The target was a STAS/SEC14 domain-containing protein from Robertkochia, possibly one domain of a longer chain. The binder was a nanobody, a single antibody domain that makes contact mainly through three variable loops, CDR1, CDR2 and CDR3.

Target sequence: MEAFPPFPEKLIDTEKIDTGTFYIYPGFVIGIISEGANLKLEQLSSLVLLYEKYFSTKDFVYISYRVNSYSIDPTVYPYLLEIKTLKGIAVVTEKESFRQNFQIEKVFYSGNIRIFPTILEAISWANSMVD

Starting nanobody sequence: QVQLQESGGGLVQAGGSLRLSCAASGRTSSITAMGWFRQAPGKEREFVAAVNWSEGNTYNADSVKGRFTISRDNAKNTVSLQMNSLKPEDTAVYYCAAFEYDRETGENLLYWGQGTQVTVSS

Predicted structure:
Amino acid sequence: MEAFPPFPEKLIDTEKIDTGTFYIYPGFVIGIISEGANLKLEQLSSLVLLYEKYFSTKDFVYISYRVNSYSIDPTVYPYLLEIKTLKGIAVVTEKESFRQNFQIEKVFYSGNIRIFPTILEAISWANSMVD
Amino acid sequence: QVQLQESGGGLVQAGGSLRLSCAASGRTSSITAMGWFRQAPGKEREFVAAVNWSEGNTYNADSVKGRFTISRDNAKNTVSLQMNSLKPEDTAVYYCAAFEYDRETGENLLYWGQGTQVTVSS
Repeated sequence: MEAFPPFPEKLIDTEKIDTGTFYIYPGFVIGIISEGANLKLEQLSSLVLLYEKYFSTKDFVYISYRVNSYSIDPTVYPYLLEIKTLKGIAVVTEKESFRQNFQIEKVFYSGNIRIFPTILEAISWANSMVD
Repeated sequence: QVQLQESGGGLVQAGGSLRLSCAASGRTSSITAMGWFRQAPGKEREFVAAVNWSEGNTYNADSVKGRFTISRDNAKNTVSLQMNSLKPEDTAVYYCAAFEYDRETGENLLYWGQGTQVTVSS
């Protein structure tokens, strides 16, 4: 189990699937993708099923906590827009090279997407997006 | 590999315009986006603008929004940056960047050009 700094929201559930571990909270999901994973369209179906289980009618933000090395096929981003309850994507990283890549990655996702140096800042933003 | 060649830099007076161009060559079929960054002396390299290679949508940094326009020509594998209403703070080395998704390794790769100098005098 990944250790986060303390915050007031209570964990609802933890989902471990092949692509990673997802910590479910009332208004956001913290996702940690497995080391070496490649997120392609094939992997999107399991993520959609996860979102349908917890957020089919509730708004949420997905928080990508980037502690591992993995990649995303950019062609998956337009399909994420079809998830109507997904109000934003937060990226959390302290690595400068990941910040540079993120600036280009923003062009693939026309929804709300932002980068933060810390998980606490991302959670604060997530609460503002679903409030 | 992808090779990037910038052109169009130079000296211009404040309020003027310049158009930068960047041609991509080599293994360009996996390029998914292209864009521009800039670096002024003593500062970190900062994002300027990017374009989605297949869909054509764009994203500009707030500091250049409304003044700079990025465009692409897929047939020529080129990206251009039209810079209008230039200010002295736009003075920097401008770098072309290409974002590639490598299907064999599953890695996202960012390629850089060698840069072109833009100097805006008051």

Residues were numbered sequentially along each chain as shown, not by an antibody scheme. Both the interfaces and the judgements of binding were computed, the latter by scoring modelled complexes; nothing was measured.

The site on the target combined two kinds of surface. One was helical, running from Ser97 to Phe108, with Ile104, Val107 and Phe108 offering greasy side chains and Gln100, Asn101, Glu105 and Lys106 offering polar or charged ones. The other was made of loops, with Gly36, Asn38 and Lys40 in one stretch and Ser69 to Asp73 in another, leading to Pro74.

In the starting model, the binder's CDR1 residues Thr32 and Ala33 lay against Phe108. From CDR2, Asn52 packed on Val107 and Phe108, Asn57 hydrogen-bonded to the backbone of Val107, and Tyr59 met Lys106. CDR3 covered the most ground: Phe99 packed on Asn101, Ile104 and Phe108, Tyr101 sat among Asn38, Ile72, Asp73 and Pro74, Arg103 paired with Asp73, and Gly106 and Asn108 bonded to the Ser71–Ile72 stretch. The framework residues Phe37, Phe47 and Trp112 packed on Ile104, Gln103 and Gln100 respectively.

## Trial 1: Gly35Thr

The first mutation placed a threonine at Gly35, at the end of CDR1. Glycine has no side chain, and this one only grazed the target's Ile104. The interface with Gly35Thr was predicted to be far worse than that of the working design, which stayed as it was. The model settled on no trustworthy pose, so no new contacts could be read. A likely reason is that the added side chain had no room in this close-fitting spot.

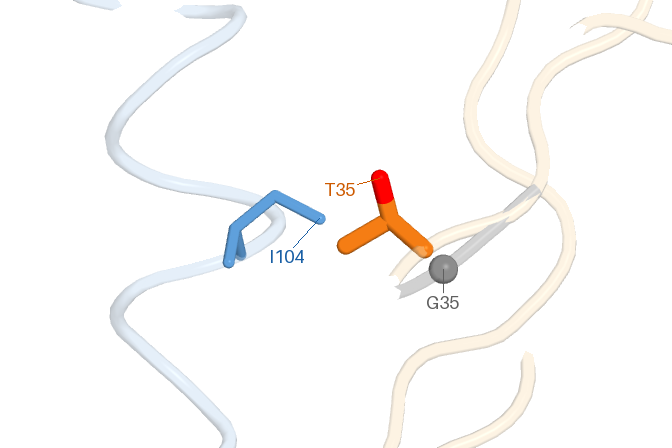
Gly35Thr laid onto the earlier pose, with the old side chain in gray, the new one in orange and the target's Ile104 in blue. Only one of the repeated predictions is pictured each time, with dashes for its possible hydrogen bonds; the description keeps to bonds found in a majority of the models.

## Trial 2: Gly35Arg

The same glycine, with its slight touch on Ile104, was next changed to arginine, which is long and positively charged. Gly35Arg was predicted to weaken binding severely, and the working design was kept. Again the model gave no pose that could be relied on. Bulk probably counted against arginine as it may have against threonine, although its charge beside the greasy Ile104 could also have contributed.

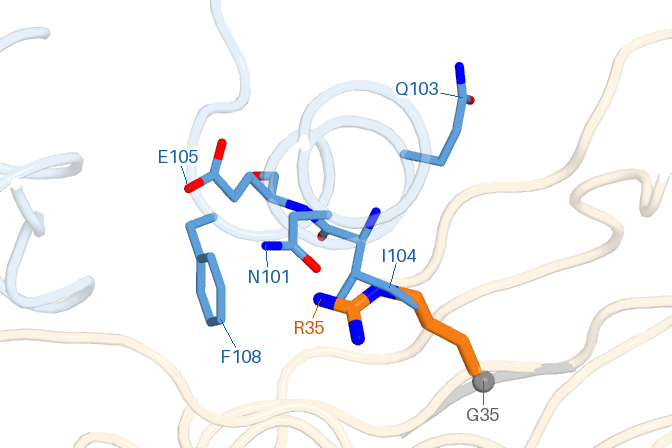
Gly35Arg laid onto the earlier pose, near the target's Asn101, Gln103, Ile104, Glu105 and Phe108.

## Trial 3: Ala33Phe with Tyr101Gln

Two mutations were made together. In CDR1, Ala33, a small residue packed on the target's Phe108, became phenylalanine. In CDR3, Tyr101 became glutamine; the tyrosine had hydrogen-bonded to Asn38 and packed on Asn38, Ile72, Asp73 and Pro74. The binder bearing both was predicted to stick to the target much worse than the working design, which was retained. With no dependable pose for the double mutant, the loss could not be divided between the two positions from this trial alone.

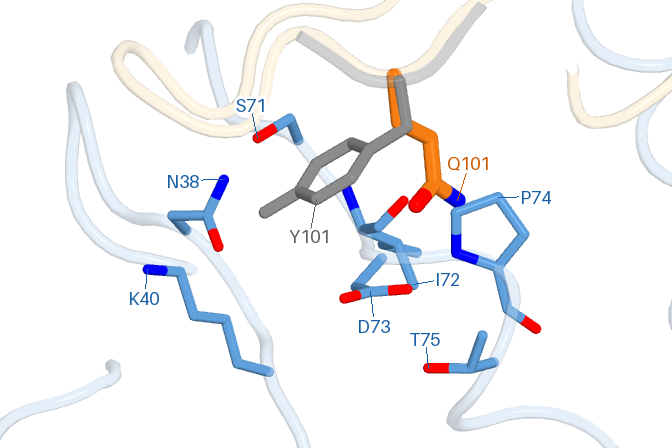
Tyr101Gln laid onto the earlier pose, near the target's Asn38, Lys40, Ser71, Ile72, Asp73, Pro74 and Thr75.

## Trial 4: Gly35Phe with Thr58Val

This trial paired Gly35Phe in CDR1 with Thr58Val in CDR2. Before the change, Gly35 lay lightly against Ile104 and Thr58 lightly against Val107. The sequence containing both mutations was predicted to bind the target far more loosely, and neither was carried forward. No reliable pose emerged. The result was in keeping with a lack of space at position 35, since phenylalanine is much larger than glycine, but the part played by Thr58Val remained unknown.

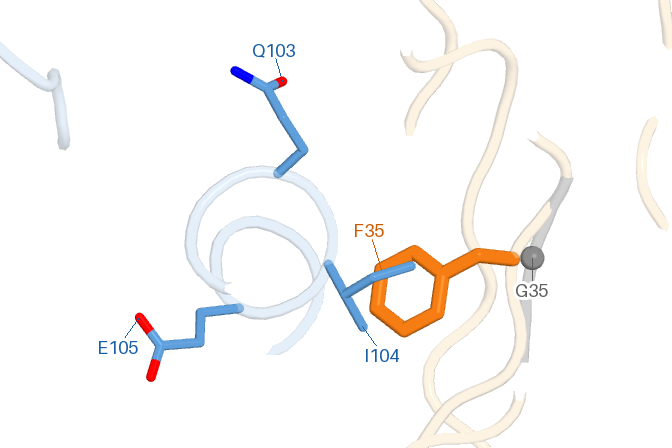
Gly35Phe laid onto the earlier pose, near the target's Gln103, Ile104 and Glu105.

## Trial 5: Arg103Lys

Arg103, in CDR3, formed a salt bridge with the target's Asp73. The mutation to lysine kept the positive charge on a different side chain. Under Arg103Lys, the predicted affinity hardly moved, and the working design was left unchanged. In the new model Lys103 held no lasting contact with the target. The salt bridge therefore seemed to contribute little to the predicted binding, at least in this version of the interface.

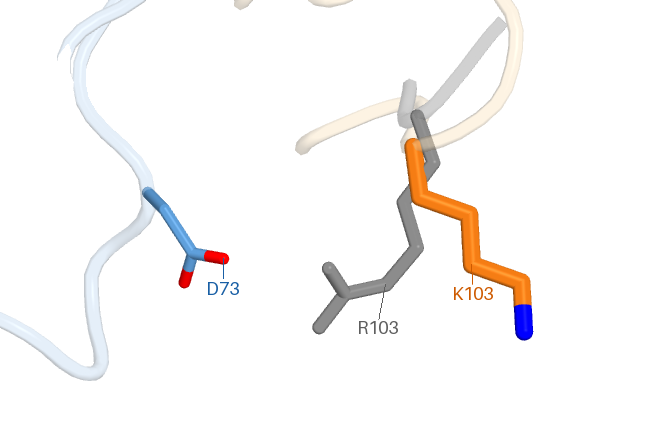
Arg103Lys beside the target's Asp73.

## Trial 6: Tyr101Gln

Here Tyr101Gln was tried by itself. As before, the tyrosine bonded to Asn38 and packed on Asn38, Ile72, Asp73 and Pro74. Tyr101Gln alone was predicted to make binding much weaker, so Tyr101 stayed. The model offered no pose firm enough to show what Gln101 touched. Glutamine is polar but has no aromatic ring, and the loss of that broad packing surface is a plausible cause. The result also showed that this mutation was enough to account for a large loss in trial 3, leaving the effect of Ala33Phe unresolved.

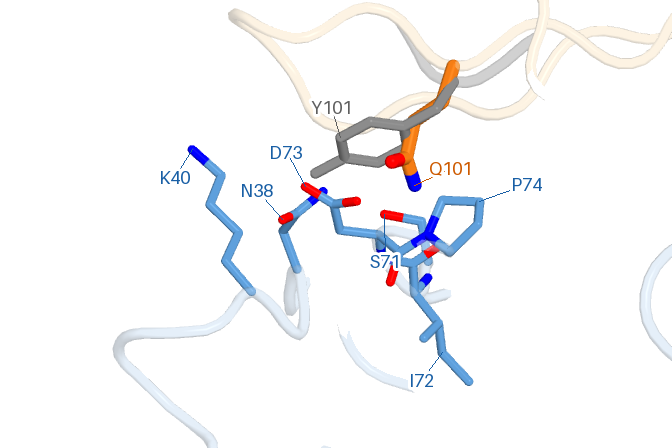
Tyr101Gln laid onto the earlier pose, near the target's Asn38, Lys40, Ser71, Ile72, Asp73 and Pro74.

## Trial 7: Thr32Asn

Thr32, in CDR1, packed on Pro74 and Phe108 of the target. The mutation exchanged it for asparagine, another small polar residue, with an amide in place of the hydroxyl and methyl groups. The interface with Thr32Asn was predicted to be better than that of the working design, and the mutation was carried forward. Asn32 packed on the same two residues as the threonine had, so the listed contacts did not explain the gain.

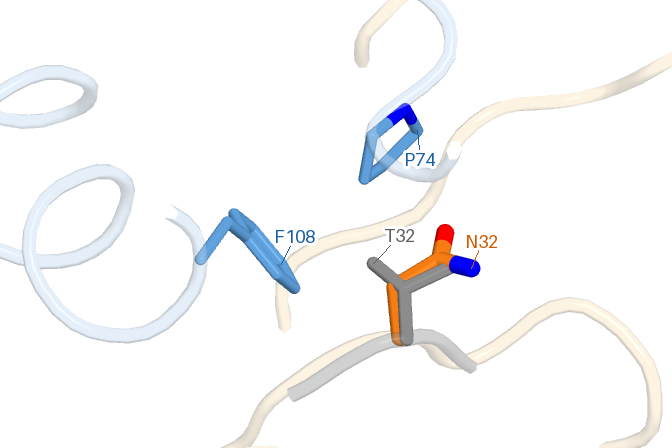
Thr32Asn against the target's Pro74 and Phe108.

## Trial 8: Tyr59Gly with Phe99Ile

With Asn32 in place, two further mutations were combined. Tyr59, in CDR2, hydrogen-bonded to Lys106 and packed along it; it became glycine. Phe99, in CDR3, packed on Ile104 and Phe108; it became isoleucine. Together, Tyr59Gly and Phe99Ile were predicted to weaken binding greatly, and both were dropped. The binder took up a different pose, in which Gly59 only skimmed Thr75 and Pro78 while Ile99 packed on Pro74 and Phe108. The pair removed two aromatic rings, which may explain the loss, but neither change could be blamed separately.

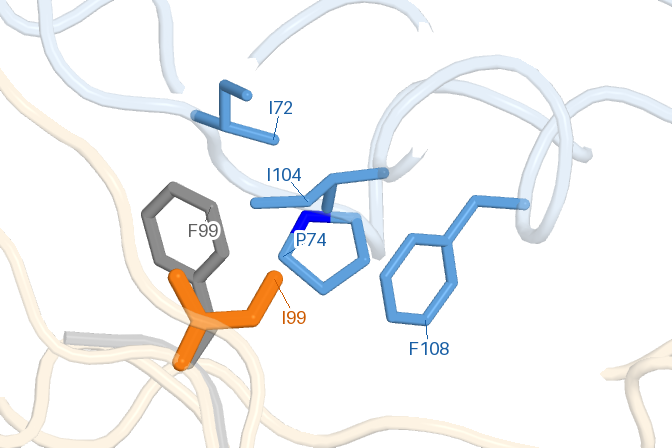
Phe99Ile in the new pose, with the old binder laid over it, near the target's Ile72, Pro74, Ile104 and Phe108.

## Trial 9: Asn52Glu

Asn52, in CDR2, packed on Val107 and Phe108, and in the working design its side chain also hydrogen-bonded to the backbone of Val107. The mutation to glutamate introduced a negative charge and a slightly longer side chain. The binder bearing Asn52Glu was predicted to stick to the target far worse than the working design, and Asn52 was kept. No confident arrangement was found for Glu52. A charge set against the greasy surface of Val107 and Phe108 was probably unfavorable.

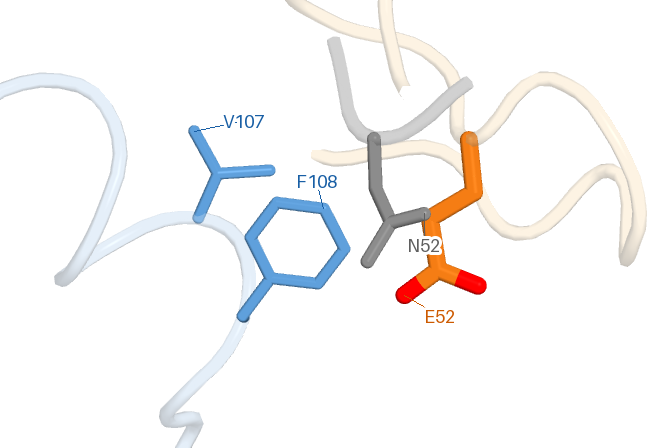
Asn52Glu near the target's Val107 and Phe108.

## Trial 10: Asn108Leu

Asn108, late in CDR3, packed on Ser71, and its side chain hydrogen-bonded to the backbone of Ile72. Leucine is similar in size but wholly greasy. The sequence containing Asn108Leu was predicted to bind the target much more loosely, and the mutation was not kept. The model did not place Leu108 with any certainty. Since leucine's side chain cannot form hydrogen bonds, the lost link to Ile72 is a reasonable explanation.

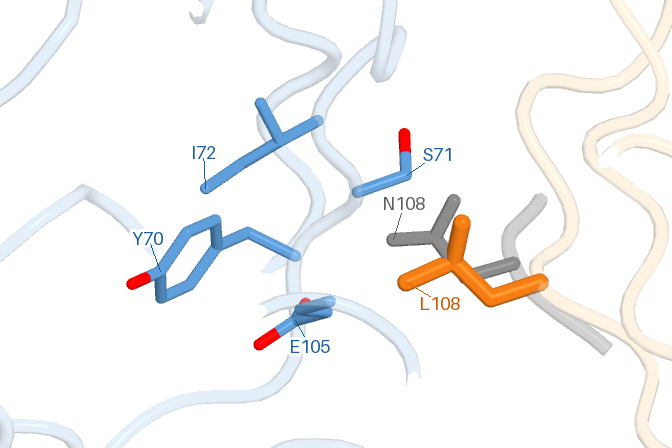
Asn108Leu near the target's Tyr70, Ser71, Ile72 and Glu105.

## Trial 11: Leu110Ile

Leu110, near the end of CDR3, packed on the target's Gln100. Its replacement, isoleucine, has the same atoms but branches closer to the backbone. Under Leu110Ile, the predicted affinity moved downward, though less steeply than in the trial before, and the leucine was retained. Ile110 no longer packed on Gln100 and made only slight contact with Asn101. The altered shape of the side chain probably cost the packing.

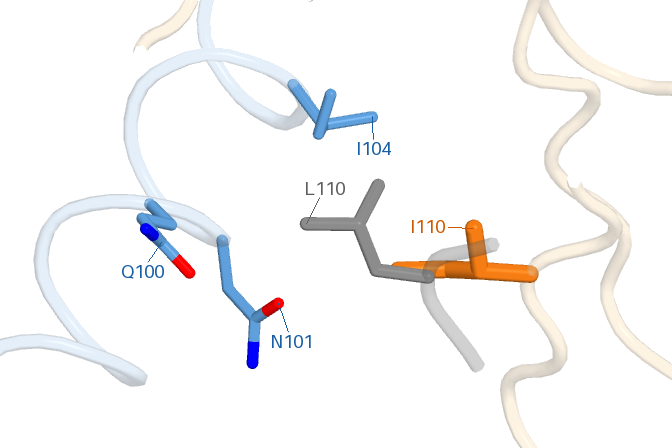
Leu110Ile near the target's Gln100, Asn101 and Ile104.

## Trial 12: Phe99Tyr with Thr105Ile

Two CDR3 residues were changed at once. Phe99, packed on Ile104 and Phe108, became tyrosine, which keeps the ring and adds a hydroxyl. Thr105, which had no steady contact with the target, became isoleucine. Together, Phe99Tyr and Thr105Ile were predicted to make binding stronger, and both joined the working design. Tyr99 packed on Asn101, Ile104, Glu105 and Phe108 and hydrogen-bonded to Glu105. Ile105 still lacked a steady contact, while the binder's Ala50 now packed on Ile104. The new polar bond beside a retained aromatic surface may have helped, but the trial did not separate the two mutations.

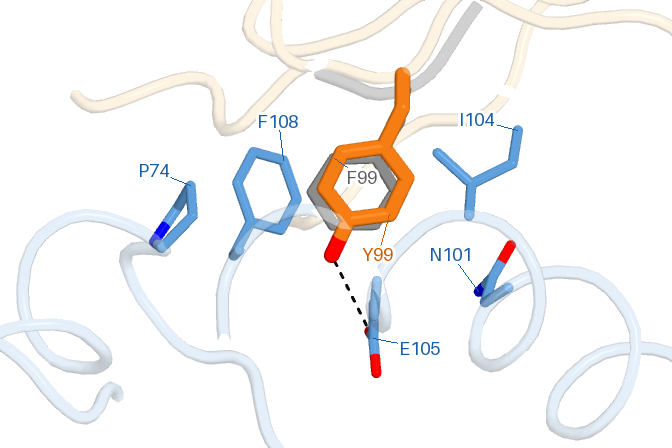
Phe99Tyr near the target's Pro74, Asn101, Ile104, Glu105 and Phe108.

## Trial 13: Asn108Tyr

Asn108 was changed again, this time to tyrosine. It still packed on Ser71 and bonded through its side chain to the backbone of Ile72. The interface with Asn108Tyr was predicted to be worse than that of the working design, and the asparagine remained. Tyr108 packed on Ser71, Ile72, Asp73 and Pro74 and hydrogen-bonded to Asp73, and the binder's Leu110 gained packing on Ile104. In exchange, Asn52 lost its bond to the backbone of Val107, and Tyr101 lost both its bond to Asn38 and its packing on Ile72. The larger residue probably disturbed its neighbors more than its own contacts repaid.

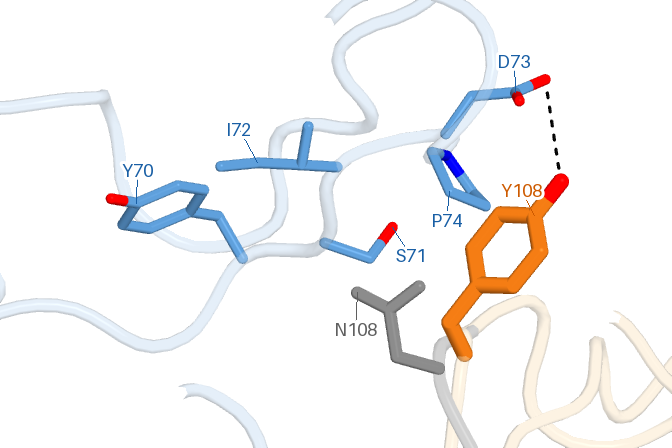
Asn108Tyr near the target's Tyr70, Ser71, Ile72, Asp73 and Pro74.

## Trial 14: Gly106Pro

Gly106, in CDR3, met the target through its backbone, which hydrogen-bonded to Ser71. The mutation to proline added a compact, greasy ring and stiffened the chain. Gly106Pro was predicted to improve binding, and it was carried forward. Pro106 packed on Gly36 and formed a backbone-to-backbone hydrogen bond with Tyr70. Nearby, Tyr101 gained packing on Ser71, while the backbones of Arg103 and Ile105 bonded to Asn38 and Ser71. A stiffer loop, better held against the target, is one plausible reason.

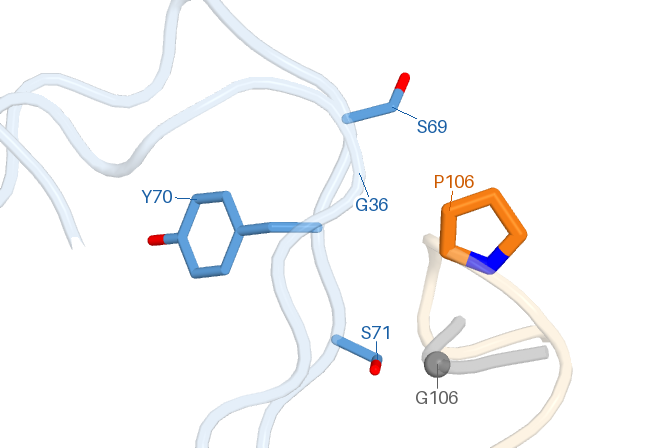
Gly106Pro in the new pose, with the old binder laid over it, near the target's Gly36, Ser69, Tyr70 and Ser71.

## Trial 15: Asn57Thr

Asn57, in CDR2, hydrogen-bonded through its side chain to the backbone of Val107. Threonine is also polar, but shorter. The binder bearing Asn57Thr was predicted to stick to the target about as well as the working design, so the asparagine was left in place. Thr57 barely reached Val107 and did not restore the bond. That single hydrogen bond thus appeared to carry little weight in the prediction.

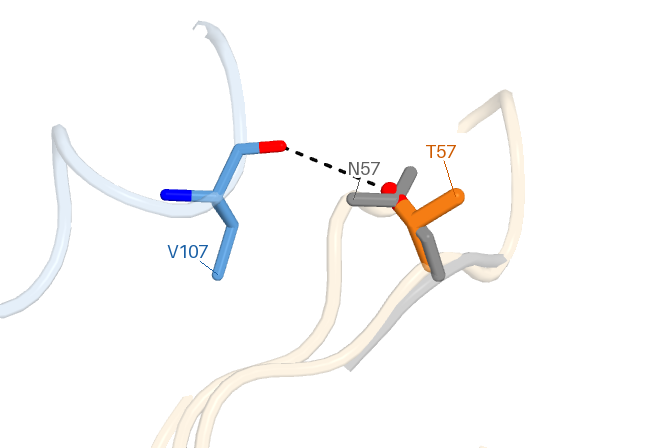
Asn57Thr near the target's Val107.

## Trial 16: Tyr101Arg

Position 101 was revisited with arginine. By now Tyr101 bonded to Asn38 and packed on Asn38, Ser71, Ile72, Asp73 and Pro74. The sequence containing Tyr101Arg was predicted to bind the target far more loosely, and the tyrosine was kept. Arg101 packed on Ser71, Ile72 and Asp73 and formed a salt bridge with Asp73, and Leu110 gained packing on Ile104. However, the backbone bonds from Arg103 to Asn38 and from Ile105 to Ser71 disappeared, as did Asn108's packing on Ser71. The new charge pair apparently could not make up for the missing ring and the contacts lost around it.

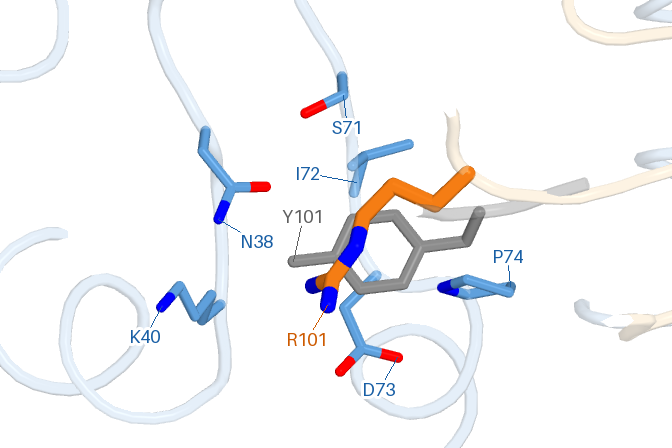
Tyr101Arg near the target's Asn38, Lys40, Ser71, Ile72, Asp73 and Pro74.

## Trial 17: Tyr101Val

The same tyrosine, with the same contacts, was then changed to valine, which is small and greasy. Under Tyr101Val, the predicted affinity moved sharply downward, and Tyr101 again stayed. Val101 touched Ser71, Ile72, Asp73 and Pro74 only faintly, and the backbone bonds from Arg103 and Ile105 were lost once more. Valine is probably too small to fill the space taken by tyrosine, and it has no hydroxyl with which to bond.

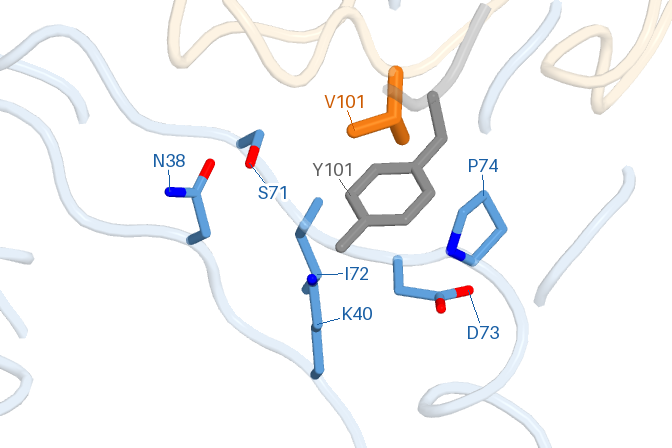
Tyr101Val near the target's Asn38, Lys40, Ser71, Ile72, Asp73 and Pro74.

## Trial 18: Asn52Arg

Asn52, packed on Val107 and Phe108, was changed to arginine, longer and positively charged. Asn52Arg was predicted to make binding weaker, and the mutation was not adopted. Arg52 packed on the same two residues, and Tyr59 gained packing on Val107. Two hydrogen bonds vanished elsewhere, from Asn57 to the backbone of Val107 and from Tyr99 to Glu105. The longer, charged side chain probably fitted less comfortably here, unsettling its surroundings.

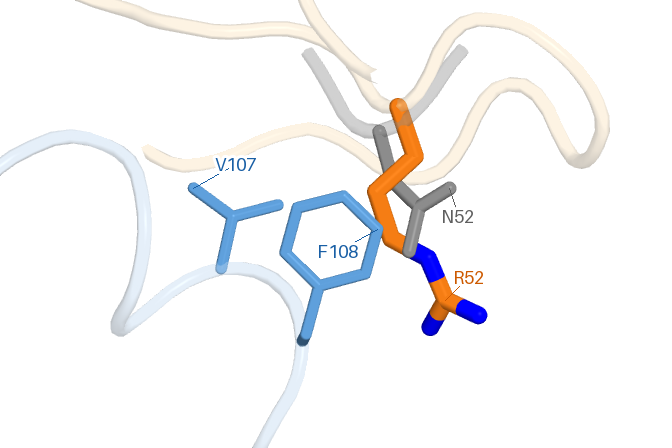
Asn52Arg near the target's Val107 and Phe108.

## The final design and what the target favored

The best design overall was the working design left by trial 14. It carried Thr32Asn, Phe99Tyr, Thr105Ile and Gly106Pro, and it was predicted to bind far better than the starting nanobody.

Final nanobody sequence: QVQLQESGGGLVQAGGSLRLSCAASGRTSSINAMGWFRQAPGKEREFVAAVNWSEGNTYNADSVKGRFTISRDNAKNTVSLQMNSLKPEDTAVYYCAAYEYDREIPENLLYWGQGTQVTVSS

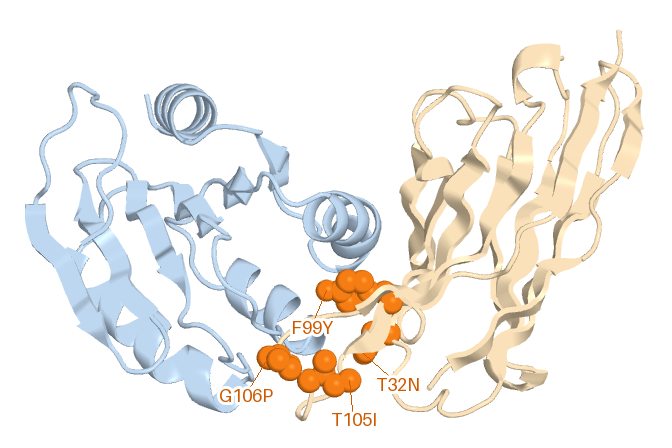
The whole final complex, with the target in pale blue, the binder in pale orange and the side chains that differ from the start as orange spheres.

The predictions favored a binder that set aromatic and small polar side chains against this site, each in its own place. The clearest demand was at position 101, among Asn38, Ser71, Ile72, Asp73 and Pro74. Tyrosine supplied both a ring and a hydroxyl there, and glutamine, arginine and valine, which each lack the ring, were all predicted to be much worse.

Position 99 faced Ile104 and Phe108, with Glu105 close by. An aromatic residue appeared to suit it, and tyrosine could also bond to Glu105. The evidence was indirect, because both mutations tried there came with a second one. The value of Ile105 was likewise never isolated.

Asparagine was favored at position 108, where its side chain bonded to the backbone of Ile72; leucine and tyrosine both fared worse. It was also favored at position 52, against Val107 and Phe108, where either charge was predicted to be harmful. At position 32, asparagine was preferred to threonine for reasons the contacts did not reveal. Leucine suited position 110, beside Gln100, better than isoleucine did, and proline suited position 106, beside Gly36 and Tyr70, better than glycine.

Position 35 was best left as glycine, since every larger residue tried there came with a large predicted loss, although phenylalanine was tested only alongside another mutation. Positions 57 and 103 were more tolerant: asparagine could give way to threonine, and arginine to lysine, with little predicted change. The broader lesson was that a new contact was no guarantee of better predicted binding. Tyr108 and Arg101 both made new bonds to Asp73, yet both were predicted to lose more than they gained as contacts around them fell away.